# A nanobody against a helix and loop site on trigger factor

This site on trigger factor from Neisseriaceae posed a mixed chemical problem. A helix rich in aromatic and aliphatic side chains lay beside a loop carrying amides, a tyrosine and a run of acidic residues. One nanobody (VHH) had to accommodate both with its three binding loops, CDR1, CDR2 and CDR3.

Target sequence: MNKPWAFNDLHGFKDFVVFVQLCAPNNFPVYEDEPPEYRWTFEKAFHDLRLGLDMAVEEKGAKPVFEQCKQLVDKAYQHYEAGEEDEGWYTLEEVHKLLKKVRTQ

Starting nanobody: QGQLVESGGGLVQPGGSLRLSCADAGSFFFIFAMAWYRQAPGKERELVARILPNGYIKYADFVKGRFTISRDNAKSTLYLQMNSLKPEDTAMYYCAREGKNPKIDYTYWGQGTRVTVSA

In silico complex, binder last:
Amino acid sequence: MNKPWAFNDLHGFKDFVVFVQLCAPNNFPVYEDEPPEYRWTFEKAFHDLRLGLDMAVEEKGAKPVFEQCKQLVDKAYQHYEAGEEDEGWYTLEEVHKLLKKVRTQ
Amino acid sequence: QGQLVESGGGLVQPGGSLRLSCADAGSFFFIFAMAWYRQAPGKERELVARILPNGYIKYADFVKGRFTISRDNAKSTLYLQMNSLKPEDTAMYYCAREGKNPKIDYTYWGQGTRVTVSA
Repeated sequence: MNKPWAFNDLHGFKDFVVFVQLCAPNNFPVYEDEPPEYRWTFEKAFHDLRLGLDMAVEEKGAKPVFEQCKQLVDKAYQHYEAGEEDEGWYTLEEVHKLLKKVRTQ
Repeated sequence: QGQLVESGGGLVQPGGSLRLSCADAGSFFFIFAMAWYRQAPGKERELVARILPNGYIKYADFVKGRFTISRDNAKSTLYLQMNSLKPEDTAMYYCAREGKNPKIDYTYWGQGTRVTVSA
């Protein structure tokens, strides 16, 4: 289970960050007859955010921007755990803005 | 404003095959679930098949192994391979990007492609 569910490259990962902004902490989609192990959870979403940054390093090499994004993802996680949803959202917005500066071609 | 564009429909004899395609020029194509629905004249729209981002697939009971849903993330394209077609499969087929929770419905529909199965 070390693969992200919803992306396989940096281009798709940038969209996934926005998906987490839309859904975290408790508004992830639910599908009829979906087995529990296939359901999005807050924990699975943040696990995949961290995997996405590892994939970005693999694709583009180690860069200060990716380390900064890792710290911001951890910060956003802490905000959501503390019930600070607006702060979590803005922190992920910063991640998205930083990633947009990294070319996918 | 994403756009889902279905293609591949047409007229086919019973027992024949068709491959439907659904392309999306927008974002989020494969982050949500994707599905095929169909609607015959005078009937309600019904699920044919759904594929989740994580690869989980559900088929309607009437499919009985005749149809296969698949996706190509690199091309942002969803497919429905339809084999052993029957007259009762005649319908308008719709691609959908699905997702909802108690607060928000992310569902978005294509315009549909017509499938006619007749001798």

Residues are numbered sequentially along each chain, without an antibody numbering scheme. Every structure and outcome here is a prediction, with no affinity measurement behind it. In each round, a script made one or two replacements in the incumbent, the best nanobody so far, and the variant was ranked against it.

## CDR1 and CDR2 at the target's helices, with positions in CDR3

Round 1 combined I31Y in CDR1 with E98R in CDR3, and the variant ranked far worse. The binder's I31 had rested against target A6, D15 and F19, while E98 had touched target Y31 and hydrogen-bonded to it through the binder's backbone. The variant could not be placed reliably, so the effects of the larger ring and the reversed charge remained unresolved.

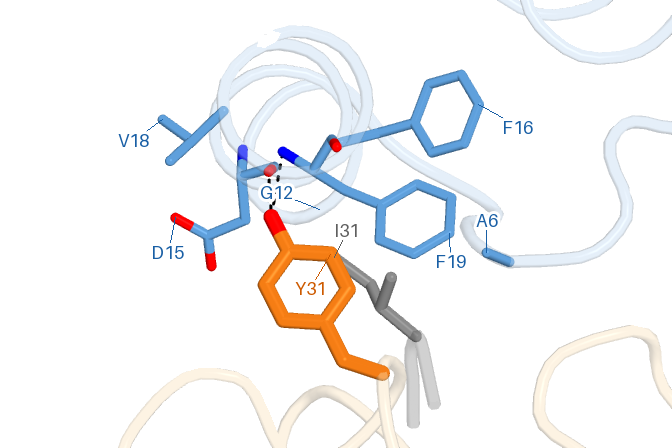
I31Y is shown near target A6, G12, D15, F16, V18 and F19, with the old side chain gray, the new one orange and the target's residues blue. Here and below, any dashes link polar atoms that lie close in one sampled model; some don't hold up in repeat predictions, and the text doesn't count them.

With N54Q in CDR2 and K100E in CDR3, round 2 weakened the modelled interaction. The binder's N54 had lain against target W5 and Y38 and hydrogen-bonded to the Y38 backbone. K100 had paired with target V30 backbone to backbone. Glutamine may have carried the amide too far out, but no dependable structure emerged to show this.

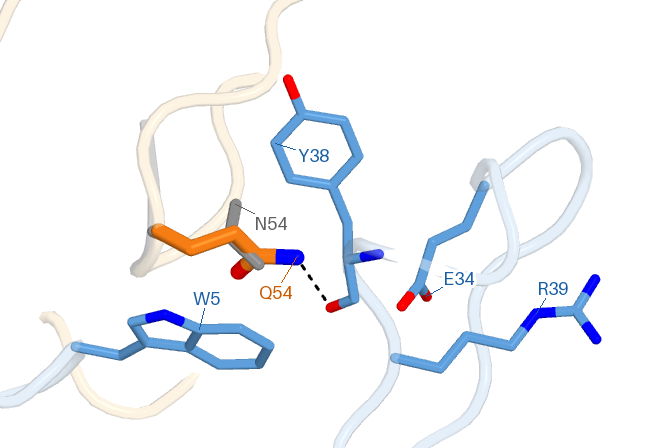
N54Q is shown with target W5, E34, Y38 and R39.

In round 3, N54V in CDR2 and Y106N in CDR3 were predicted to be harmful together. Valine has no polar group to reproduce the bond to target Y38, and asparagine removed a ring that had grazed target L22, C23 and N27. Either loss could have mattered, and the variant's position on the target was uncertain.

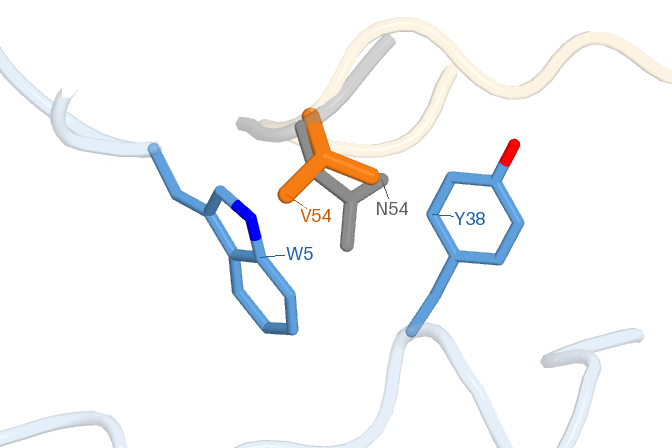
N54V appears beside target W5 and Y38.

Round 4 made I31R alone in CDR1, which ranked far worse and gave no trustworthy model of the complex. Although target D15 offered a nearby negative charge, isoleucine had also touched the nonpolar A6 and F19. This position probably suited a compact hydrophobic side chain, a reading also consistent with the tyrosine variant of round 1.

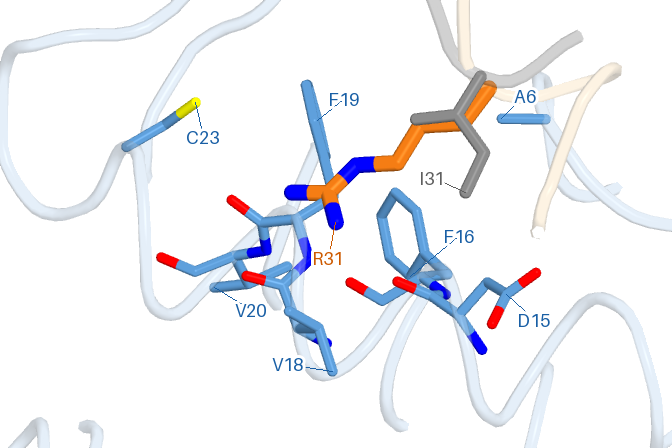
I31R is laid onto the earlier design's pose, among target A6, D15, F16, V18, F19, V20 and C23.

Round 5 introduced F28M and F30M in CDR1, and the modelled interaction got stronger. The binder's M28 kept the contacts with target D15 and V18. At binder position 30, where phenylalanine had only brushed target A6, methionine settled against A6, F7 and N8. A flexible chain may have followed this loop more closely than a rigid ring, though neither replacement was tested alone. Both were carried into the new incumbent.

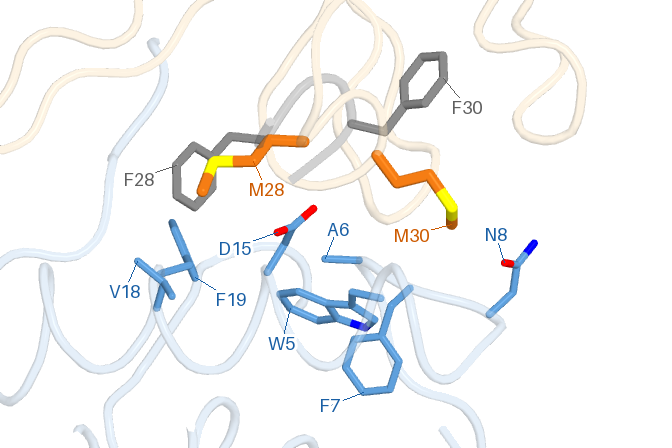
F28M and F30M are shown with target W5, A6, F7, N8, D15, V18 and F19.

N54T, the sole replacement of round 6, was expected to hurt. Threonine preserved this CDR2 position's contacts with target W5 and Y38 but lost the hydrogen bond to the Y38 backbone. That suggested that asparagine contributed through the reach and geometry of its amide, which a shorter, branched side chain could not match.

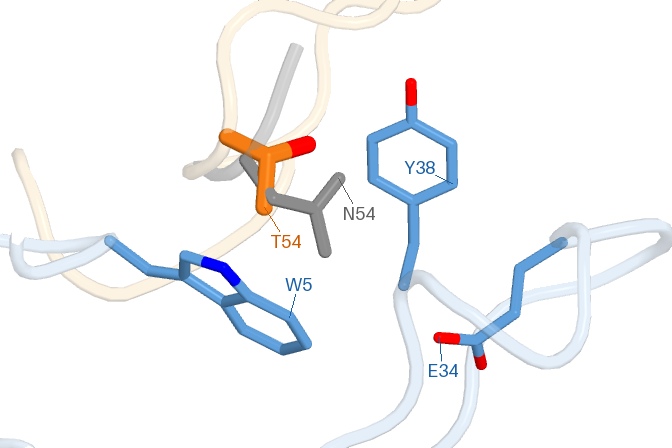
N54T is drawn with target W5, E34 and Y38.

Round 7 paired E98M with I104Y, both in CDR3, and the modelled interaction became much weaker. E98 had bonded to target Y31 through its backbone, which methionine could in principle also do, and I104 had only skimmed target L22. With no reliable placement for the variant, these contacts did not explain the size of the loss.

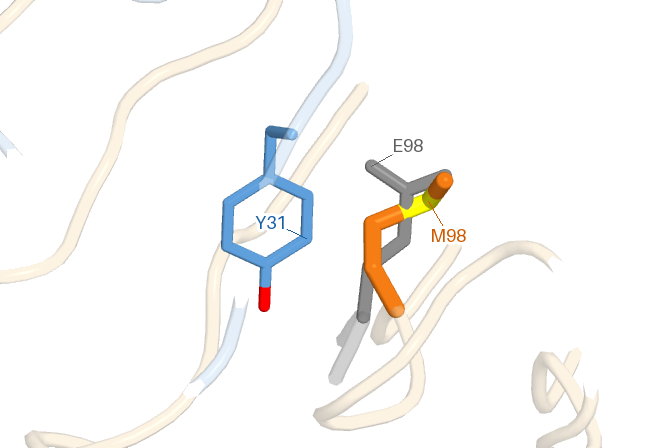
E98M is shown next to target Y31.

The variant of round 8, with M30Y in CDR1 and N54K in CDR2, ranked worse. Tyrosine kept target A6 and F7, exchanged N8 for G12, and hydrogen-bonded to the G12 backbone. Lysine stayed against target W5 and Y38 without the bond to the Y38 backbone. The loss resembled that of N54T, although the tyrosine's own effect could not be separated.

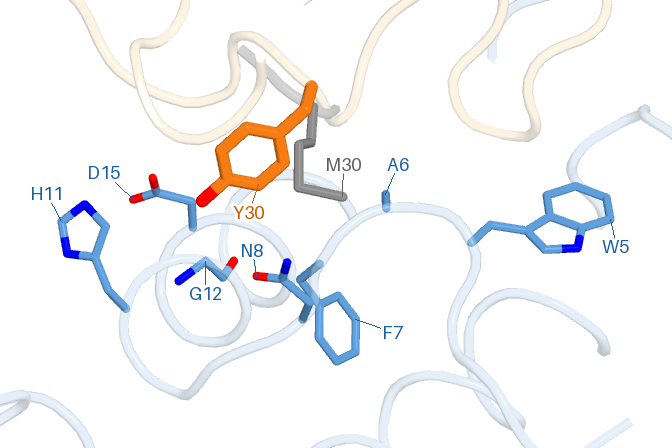
M30Y appears among target W5, A6, F7, N8, H11, G12 and D15.

Round 9 combined M30F in CDR1 with N54T in CDR2, a pair predicted to be very harmful. The binder's M30 had covered target A6, F7 and N8, but the new contacts were too uncertain to read. Because N54T alone had cost less on the same incumbent, the comparison favored methionine over phenylalanine at position 30, at least alongside threonine.

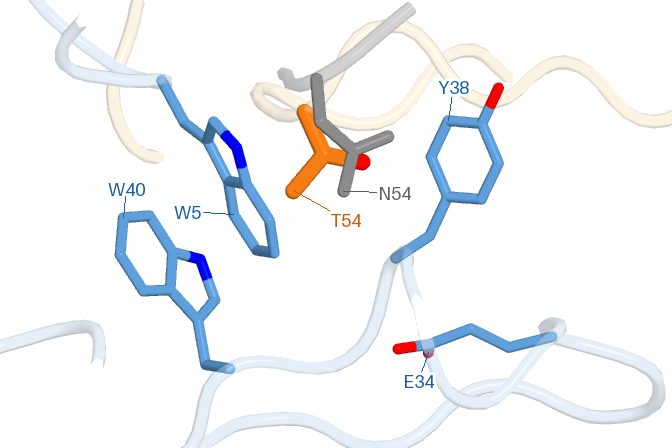
N54T is shown with target W5, E34, Y38 and W40.

In round 10, M30F came with N54R, and the design ranked far worse. The pair altered both the CDR1 contact with target A6, F7 and N8 and the CDR2 amide that had bonded to target Y38. No credible arrangement of the complex resulted, and this round could not divide the cost between them.

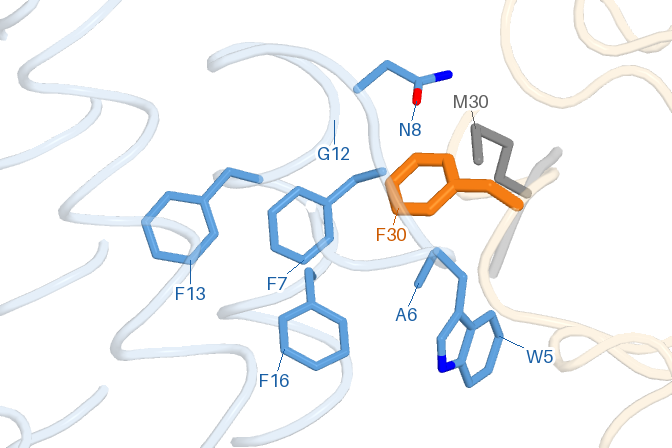
M30F is drawn with target W5, A6, F7, N8, G12, F13 and F16.

## Around target L22, N27 and Y31

Round 11 brought R50P in CDR2 and Y106M in CDR3, which together were expected to hurt. R50 had leaned on target Y31, whereas proline made no consistent contact, and methionine only grazed target L22 where Y106 had sat against it. Elsewhere, binder S27 reached target H11 and binder K103 reached target N27, while M28 lost target V18. The added contacts apparently did not offset the losses, and proline may also have strained the backbone.

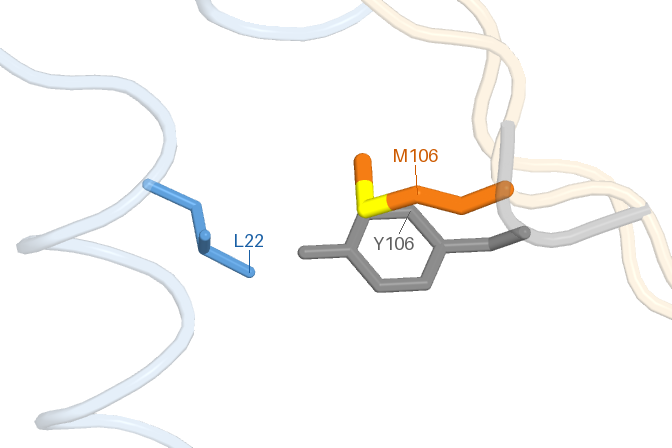
Y106M appears beside target L22.

A33M in CDR1 sharply weakened the modelled interaction in round 12. Alanine had fitted against target Y31 while its backbone hydrogen-bonded to that residue. Such a close approach probably left little room for methionine, although the variant gave no reliable structure in which to check for crowding.

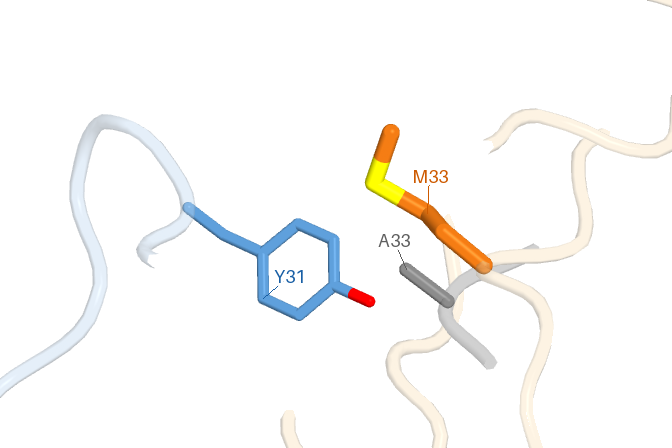
A33M is shown with target Y31.

Round 13 made G99F and N101Q in CDR3, and the variant ranked far better. Glycine had scarcely met target Y31, whereas phenylalanine lay against target F19, C23 and P29, a nonpolar patch spanning helix and loop. Glutamine retained the contact with target N27 and the bond to its backbone, and added a bond to the L22 backbone. Binder K100 also gained target Y31, while binder I31 lost target D15 and binder F32 lost target F19. Both hydrophobic burial and the longer amide plausibly helped, in unknown proportions. This variant became the incumbent.

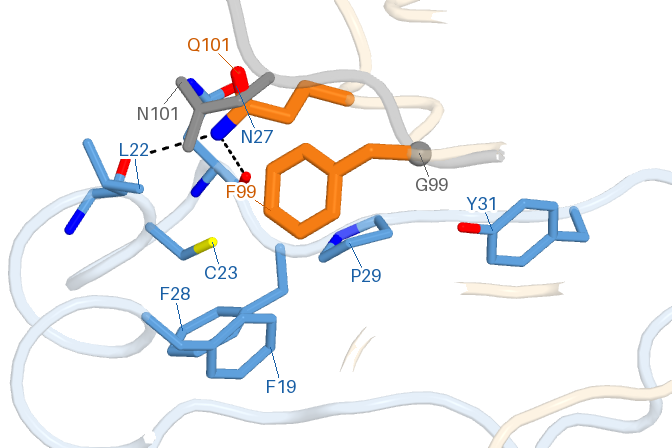
N101Q and G99F are shown among target F19, L22, C23, N27, F28, P29 and Y31.

Round 14 combined M30F in CDR1 with Q101V in CDR3 and was predicted to be strongly harmful. Phenylalanine touched target A6 and G12 in place of A6, F7 and N8. Valine touched target N27, F28 and P29 but could make neither of glutamine's hydrogen bonds, and binder R50 lost target Y31. The missing bonds were a plausible cause, though M30F may have shared the cost.

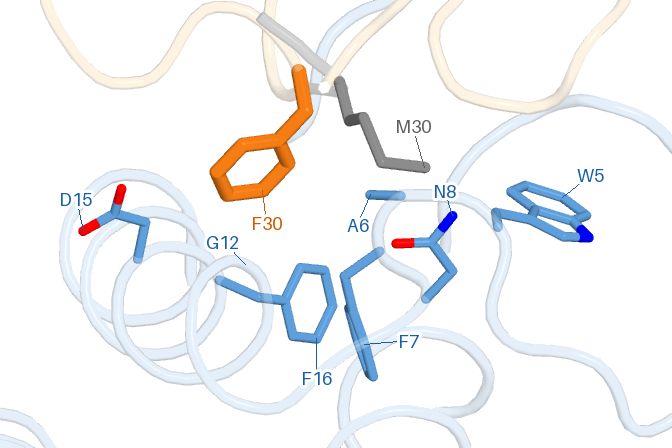
M30F appears with target W5, A6, F7, N8, G12, D15 and F16.

P102V in CDR3 ranked worse in round 15. Proline had rested against target N27, which valine hardly reached, and the neighboring binder Q101 lost its bond to the target L22 backbone. Proline restricts backbone rotation, so it may have held the loop in a shape that positioned the glutamine.

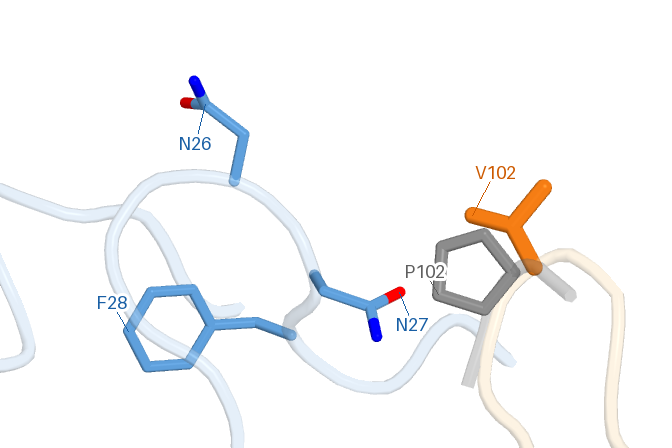
P102V is drawn with target N26, N27 and F28.

## CDR2 near target W5 and W40

Round 16 tested N54R alone in CDR2, and the modelled interaction got much weaker. Arginine kept target W5 and Y38, added W40, and bonded to the backbone of E37 instead of Y38. It also placed a positive charge close to target K44. Meanwhile, binder M30 moved from target F7 and N8 to D15 and F16, and binder R50 lost target Y31. Repulsion and the loss of the original hydrogen bond probably outweighed the wider contact.

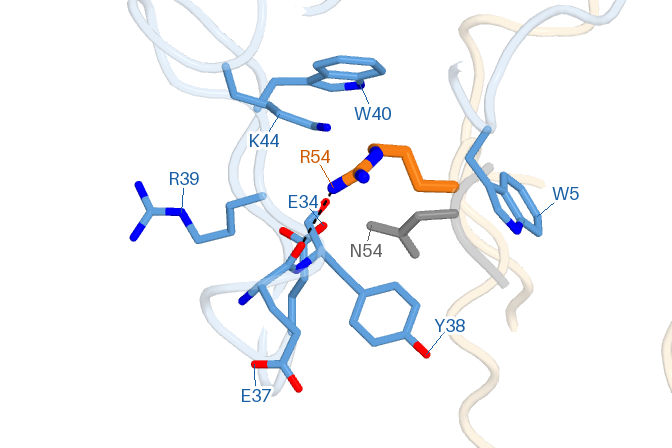
N54R is shown among target W5, E34, E37, Y38, R39, W40 and K44.

In round 17, P53M in CDR2 was predicted to be helpful. Proline had made only glancing contact with target W5, whereas methionine extended to A6, F16, F19 and W40. Its flexible, nonpolar chain appeared to suit this largely aromatic cluster. Binder M30 shifted from target A6 and N8 toward G12, D15 and F16, and N54 stopped lying against target Y38 while keeping the bond to its backbone. The replacement was retained.

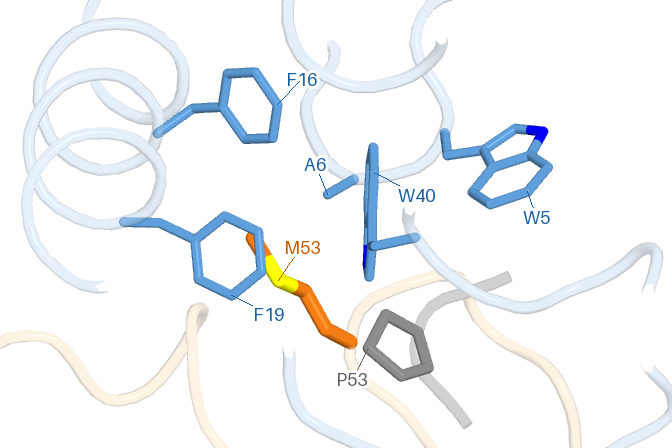
P53M is shown with target W5, A6, F16, F19 and W40.

## The interface as a whole

The best design overall came from round 17 and carried F28M, F30M, P53M, G99F and N101Q. It ranked far better than the start, and its interface was predicted with confidence.

Its sequence: QGQLVESGGGLVQPGGSLRLSCADAGSMFMIFAMAWYRQAPGKERELVARILMNGYIKYADFVKGRFTISRDNAKSTLYLQMNSLKPEDTAMYYCAREFKQPKIDYTYWGQGTRVTVSA

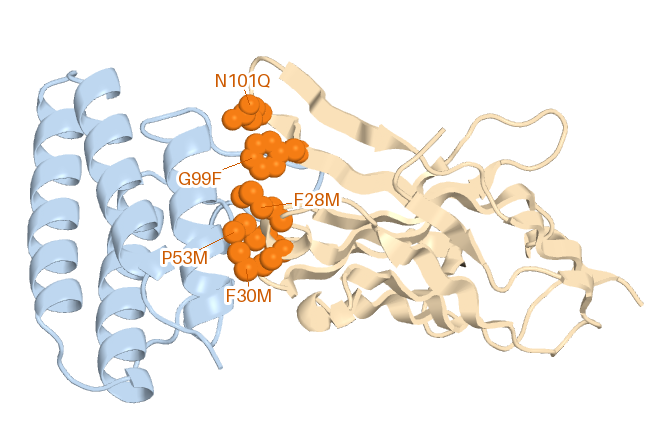
The whole final complex is shown with the target pale blue, the binder pale orange and the side chains that differ from the start as orange spheres.

The predictions favored nonpolar side chains that reached the hydrophobic surface around target F19. In the binder, these were methionine at 53, a compact isoleucine at 31 and phenylalanine at 99, the last tested only together with Q101. Methionines at binder positions 28 and 30 were favored as a pair along the same target helix.

They also favored neutral amides long enough to meet the target's backbone without overshooting it: binder N54 for target Y38, and binder Q101 for target L22 and N27, apparently supported by proline at 102. Around target Y31, the preferred arrangement kept a small alanine at binder position 33, side-chain contacts from R50 and L52, and backbone bonds from E98 and K100.

The clearest things to avoid in the binder were arginine at 31 or 54, methionine's bulk at 33, threonine at 54 and valine at 102, each predicted to hurt on its own. Replacements at 50, 98, 100, 104 and 106 appeared only in pairs that ranked lower, so the case against them was less certain. Every variant that gave up N54 ranked below its incumbent, even when the new side chain touched more of the target.